Side-chain changes in a nanobody designed against DNA polymerase III subunit epsilon

The target was the epsilon subunit of bacterial DNA polymerase III, with the sequence: MIDTYVAIDLETTGTNPAEDRIIEVGAAKVECGRVVSTFSTFVNPQISISPRITSLTGITDEDVAGAPVIADIIADMIAYTKDVPILGHNVIFDYSFIKKAAANSKLEYAKEGIDTLKIAQRILPDVPHKNLPALCEHFKIDPGKSHRALDDAISASKLYYALYAVNPEDEMFNKAMVLNYSVKKDSPITPAQKKYLTALAQYHNVAVTVPIDSMTKSQASRMIDGIIGQYGRIPVY

The starting binder was a nanobody of 113 residues: QVQLQESGGGLVQPGGSLRLSCAASGTLVRENIMGWYRQAPGKERELVASIYPSGLPVYAESVEGRFTISRDNVKNTLYLQMNSLKPEDTAMYYCRDEDTDSWGQGTQVTVSS

This is the structural model for those sequences.
């Protein structure tokens, strides 16, 4: 089995690496099944964190206010993962955010990955829920006591060995796969989003300081969700 | 040529503290990944802590919460503050410039009652 890697997990403002931003990094360098070091930090996304994201992650604007911005640390993240594959649960999402951040800083990033979700899908076809919390419960893995991203990175590493113990002869444990993400820009704001955002801002008397016509689809969605979360929907009569 | 000179080691009781220093020349501690490693008798050299160019630290799990890596970019010096020392921390401690793979000669830390 591959037993030298960096386990990594990110917390983000959403699921779209083109428009959403990293707010926490947790990484653990593993050698021969042992965590030998950790890399952990909050990241200042330079935008407000929505109440939905705070509910999911426990991370507030106050938690990230004093943290470095991604441009200050992306080179260090790349260096920390050098020469070994990365490991994570659905690791393509973490890779995609890192590759986008690297591209924004004119840095190259290309990695092989070990995806514990894909391994679980192959090894445990009859287990109905394969998200990280469900699999940790299935294997009695302690989800941790500290930073959420770092705890999840370590949990994914423990899950990898638990999956190995189920079927140690599977060849999937002997290979890391090339991770692919093409850096792309999000689509422009749609006419429907523009109409709805304009109506929502006018109804609640909220100033929109970014030109609406210059927004992306994801920026508009986040602003709409933020206004609804703080002020409510426009009532339907 | 990179030269690294450690100092600040010694004998200390369990629960005590020490601060190690590493004076660097021929390299800039602010620009390279700088680290502290240790080697106990009969064991392999292991990472204790590193500091990355952004200032972000990396710690071995065994020392997290007890040790603090830092640097003084003006003095070009790397530090390791070691608190709550245990007998298991007894080792020769080495400064390393990871980008050039350069090592100091080491400073002995002994934790004994």

The site combined a strand of the target, carrying Thr38 and Phe39, with a helical surface carrying Asp76, Ala79 and Tyr80. The nanobody met it mainly through its second complementarity-determining region, CDR2. Binder Tyr52 lay against those helical residues, and Ser54 touched target Ile73 and hydrogen-bonded to Asp76. Binder Leu56 and Val58 both rested on target Phe39, while Tyr59 and framework Glu64 hydrogen-bonded to target Thr38. Residues are numbered sequentially along each chain, without an antibody numbering scheme.

All structures and outcomes described here were computed predictions, and none was measured experimentally. Each design was compared with its parent, the best design up to that point.

The first change, Tyr52→Leu in CDR2, was expected to hurt binding. The tyrosine had covered target Asp76, Ala79 and Tyr80, whereas the leucine design could not be placed reliably on the target. Leucine is hydrophobic but lacks the flat ring and hydroxyl, so nonpolar bulk alone was probably insufficient here.

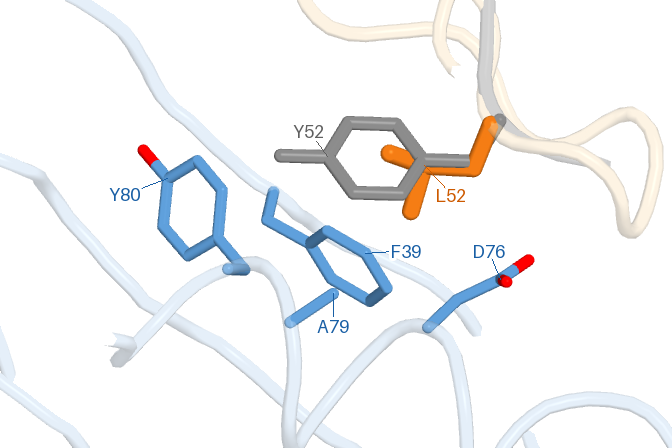
Tyr52→Leu laid onto the parent's pose, with the old side chain in gray, the new one in orange, and target Phe39, Asp76, Ala79 and Tyr80 in blue. Each close-up shows one of several predicted models, with close polar atoms joined by dashes; the text follows the consensus of the predictions, so the two can differ.

Tyr52→Arg, at the same position, was also expected to hurt. An arginine might in principle have paired with target Asp76, but no dependable binding geometry emerged to replace the tyrosine's contacts. A flexible, charged chain may have been a poor substitute for a ring lying over target Ala79 and Tyr80. The starting design remained the parent.

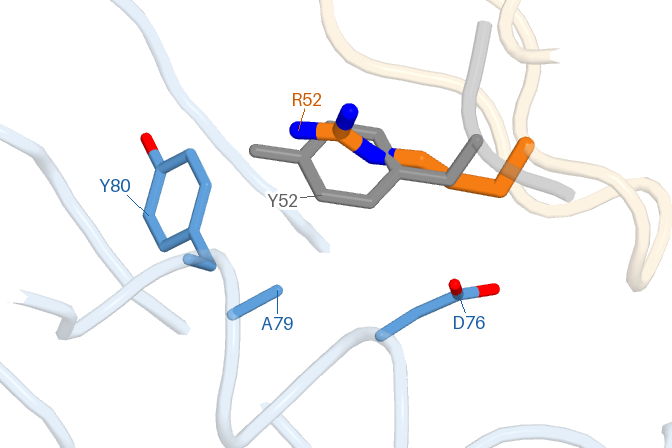
Tyr52→Arg beside target Asp76, Ala79 and Tyr80.

Further along CDR2, Pro57→Leu was expected to help. The proline had only grazed target Thr38, and the leucine made similarly faint contact with Thr38 and Phe39, while neighbouring binder Leu56 lost its packing against target Ile73. These contacts did not explain the gain, although release from proline's backbone constraint may have let the segment settle differently. This design became the parent.

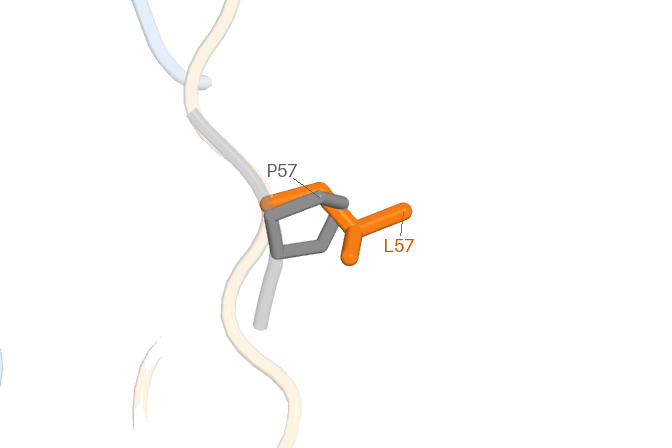
Pro57→Leu, with no target residue near enough to be drawn.

On that background, Tyr52→Phe was expected to hurt considerably. The parent's tyrosine sat against target Asp76, and with phenylalanine the complex no longer had a well-defined arrangement. Since the two side chains differ only by a hydroxyl, that group appeared to matter, although no hydrogen bond from it to the target had been identified.

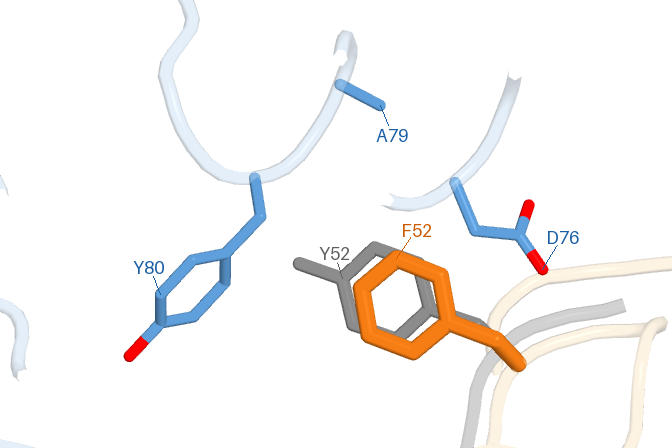
Tyr52→Phe with target Asp76, Ala79 and Tyr80.

The CDR2 change Leu56→Gln was likewise expected to hurt badly. Leucine had packed against target Phe39 and Thr41, but the position of the glutamine design was uncertain. A polar amide is costly to remove from water unless it finds hydrogen-bond partners, and the surface around Phe39 probably offered it little compensation.

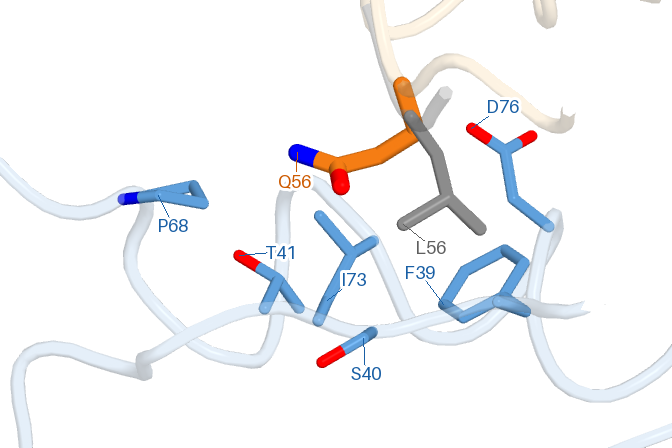
Leu56→Gln among target Phe39, Ser40, Thr41, Pro68, Ile73 and Asp76.

In CDR3, Asp99→Thr was expected to help. Neither residue kept any consistent contact with the target, so the interface offered no direct explanation. Removing a negative charge could have altered the loop's conformation or its longer-range electrostatics, but this remained conjecture. Thr99 was carried forward together with Leu57.

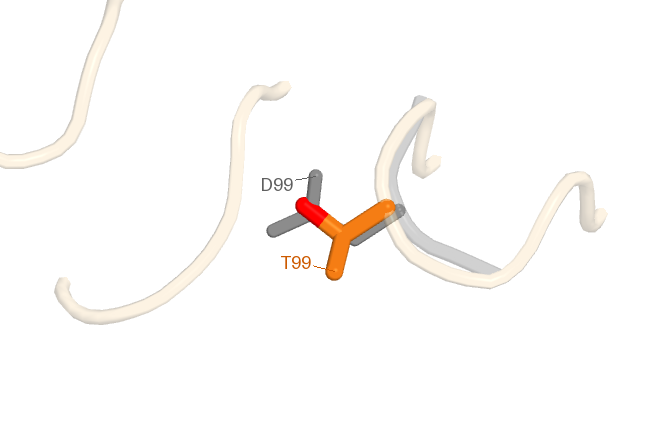
Asp99→Thr, with no target residue within drawing distance.

Back in CDR2, Ser54→Lys was expected to help as well. Serine had touched target Ile73 and made both backbone and side-chain hydrogen bonds to Asp76. Lysine kept the backbone bond and now lay against target Asp72 and Asp76, where its positive charge plausibly suited the acidic surroundings, though no salt bridge was identified. The adjoining residues also engaged more fully: binder Tyr52 picked up packing against target Ala79, and Gly55 and Leu56 each gained a backbone hydrogen bond to Asp76. The benefit may therefore have come partly from the seating of the whole loop. The parent now carried Lys54, Leu57 and Thr99.

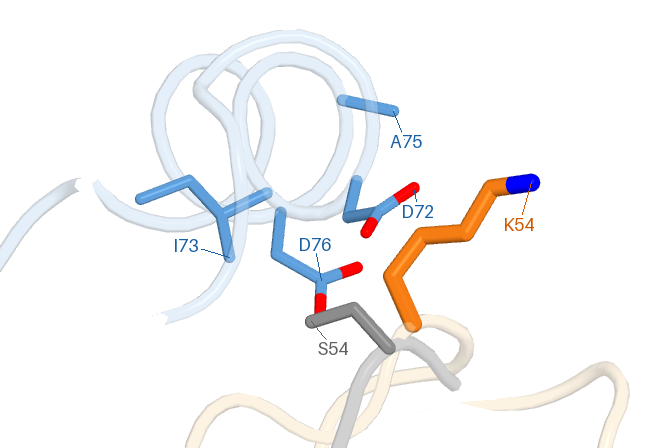
Ser54→Lys next to target Asp72, Ile73, Ala75 and Asp76.

At the adjacent CDR2 position, Pro53→His was expected to hurt severely. Histidine, like proline, made only glancing contact with target Asp76, so the contacts did not account for the loss. Proline restricts the backbone, and its role here may have been to hold the turn in shape for its neighbours.

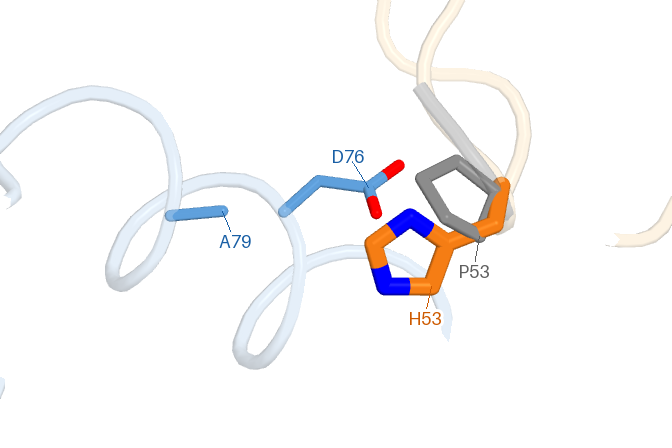
Pro53→His near target Asp76 and Ala79.

Gly55→Arg, within the same loop, was expected to hurt a great deal. The backbone hydrogen bond to target Asp76 survived, which suggested that the cause lay elsewhere. Glycine readily adopts backbone angles that strain other residues, and the turn may have depended on that freedom. Adding a positive charge near Asp76 was evidently not sufficient for a predicted gain.

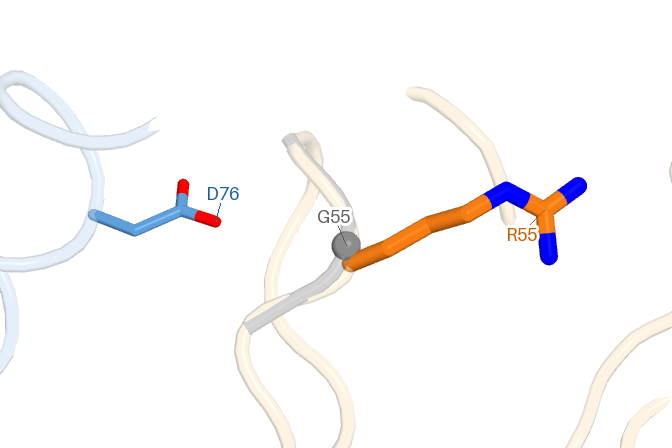
Gly55→Arg alongside target Asp76.

The next design carried Leu56→Ile, which was expected to hurt markedly. Isoleucine preserved the leucine's packing against target Phe39 and Asp76 and its backbone hydrogen bond to Asp76. It even reached target Ile73, and binder Lys54 gained contact with target Ala75. The added contacts thus gave no guide to the outcome. Isoleucine branches immediately next to the backbone, and that shape may have fitted the loop less comfortably.

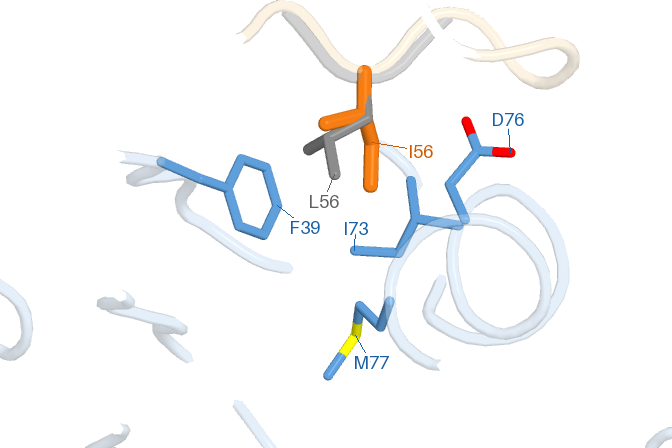
Leu56→Ile with target Phe39, Ile73, Asp76 and Met77.

Tyr52→Trp was expected to hurt substantially. In the parent, tyrosine spanned target Asp76, Ala79 and Tyr80, but with tryptophan no trustworthy placement was found. The larger ring system may have been too bulky, and it could not present a hydroxyl as tyrosine did. Together with the phenylalanine design, this suggested that aromatic character alone did not satisfy the position.

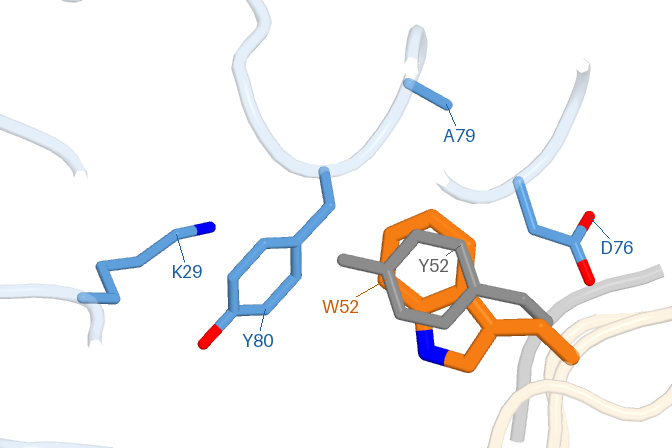
Tyr52→Trp beside target Lys29, Asp76, Ala79 and Tyr80.

Toward the end of CDR2, Val58→Ile was expected to hurt by a wide margin. Both side chains rested against target Phe39 and Tyr80, so no lost partner explained the result. One possibility was that valine already filled the space by these aromatic rings, leaving no room for an additional carbon.

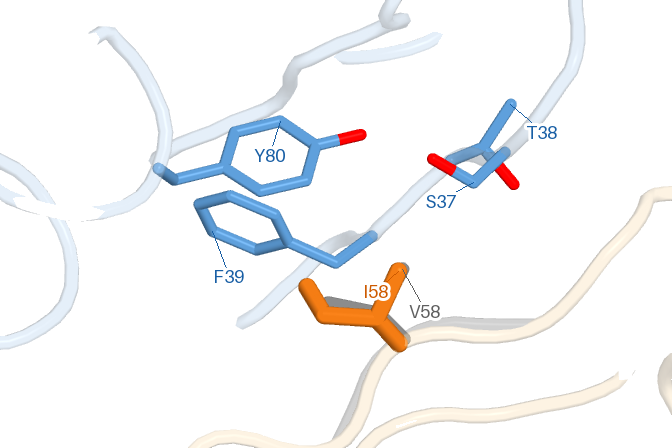
Val58→Ile facing target Ser37, Thr38, Phe39 and Tyr80.

Pro53→Ile was expected to hurt, though less than histidine had at that position. Where proline had merely brushed target Asp76, isoleucine formed a backbone hydrogen bond to it. Replacing proline frees a backbone amide to donate such a bond, but any benefit was apparently outweighed, perhaps by the loss of rigidity in the turn.

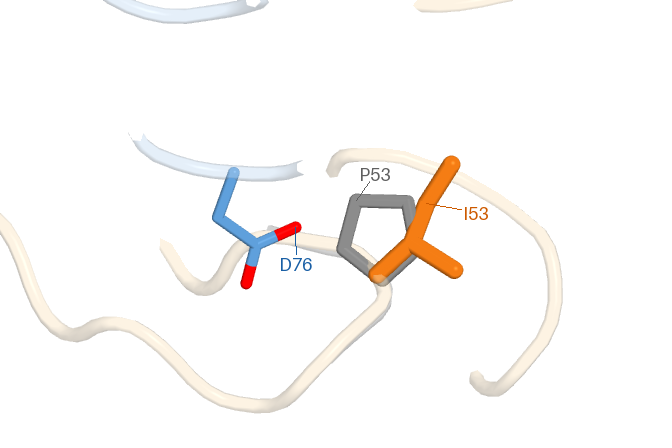
Pro53→Ile next to target Asp76.

With Pro53→Arg, the change was expected to hurt greatly. The proline's light contact with target Asp76 gave way to a complex with no reliable orientation. Since aromatic, aliphatic and charged replacements had all fared worse, the simplest inference was that position 53 depended on proline's backbone geometry.

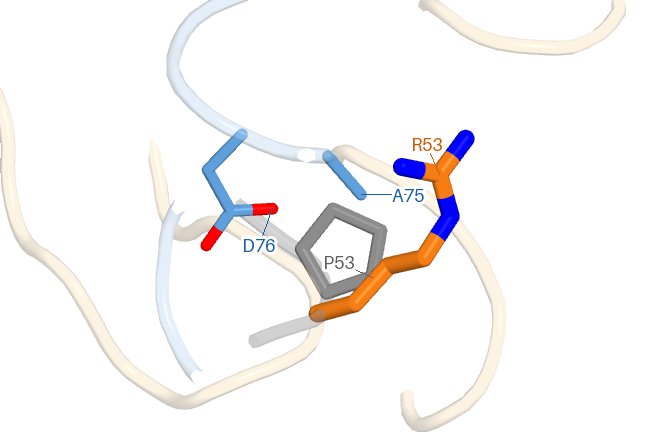
Pro53→Arg near target Ala75 and Asp76.

Leu56→Ala was expected to hurt heavily. Leucine had lain against target Phe39 and Asp76 while its backbone bonded to Asp76, and the alanine design could not be positioned with any certainty. A methyl group was probably too small to cover the same surface. Alongside the glutamine and isoleucine designs, this pointed to a need for leucine's particular size, shape and nonpolar character.

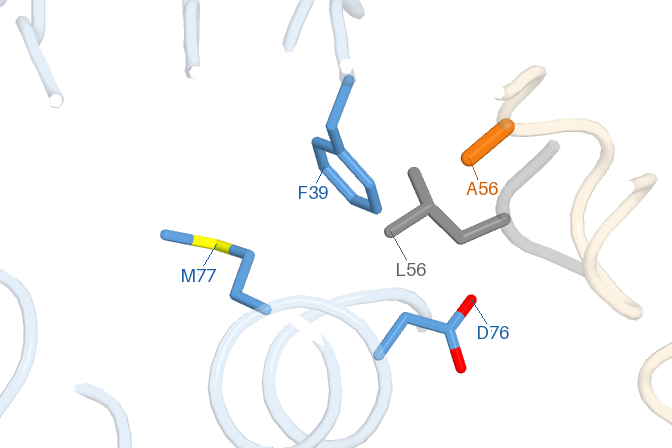
Leu56→Ala with target Phe39, Asp76 and Met77.

The best design overall was Ser54→Lys + Pro57→Leu + Asp99→Thr, with the sequence: QVQLQESGGGLVQPGGSLRLSCAASGTLVRENIMGWYRQAPGKERELVASIYPKGLLVYAESVEGRFTISRDNVKNTLYLQMNSLKPEDTAMYYCRDETTDSWGQGTQVTVSS

Together, these changes were expected to help greatly relative to the starting nanobody, and the interface was modelled with confidence. CDR2 still supplied most of it. In the framework, binder Glu61 lay against target Val35 and Thr38, while the initial hydrogen bond from Glu64 was no longer among the contacts.

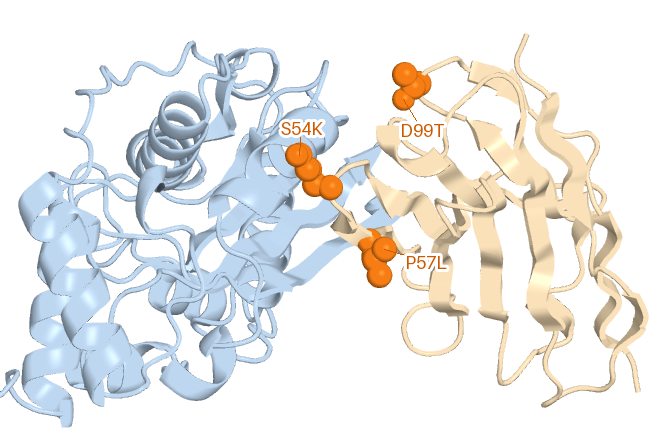
The whole final complex, with the target in pale blue, the binder in pale orange, and the changed side chains Lys54, Leu57 and Thr99 as orange spheres.

Against this target, the predictions favored a CDR2 loop that surrounded target Asp76 with backbone hydrogen bonds from binder positions 54, 55 and 56. Among the side chains tried, they preferred tyrosine at 52 over the target helix, lysine at 54 beside the acidic Asp72 and Asp76, leucine at 56 against Phe39, and the compact valine at 58 against Phe39 and Tyr80. Binder Tyr59 paired backbone to backbone with target Thr38 and Glu61 packed nearby, although neither was varied. Proline at 53 and glycine at 55 were favored, probably for loop shape, as were leucine at 57 and threonine at 99, despite little or no target contact.

The predictions disfavored replacing binder Tyr52, even with another aromatic residue, making position 56 smaller, polar or differently branched, enlarging Val58, and substituting Pro53 or Gly55. Arginine near target Asp76 was unfavorable at positions 52, 53 and 55. Overall, they favored preserving the loop's shape and close fit over simply adding contacts or positive charge.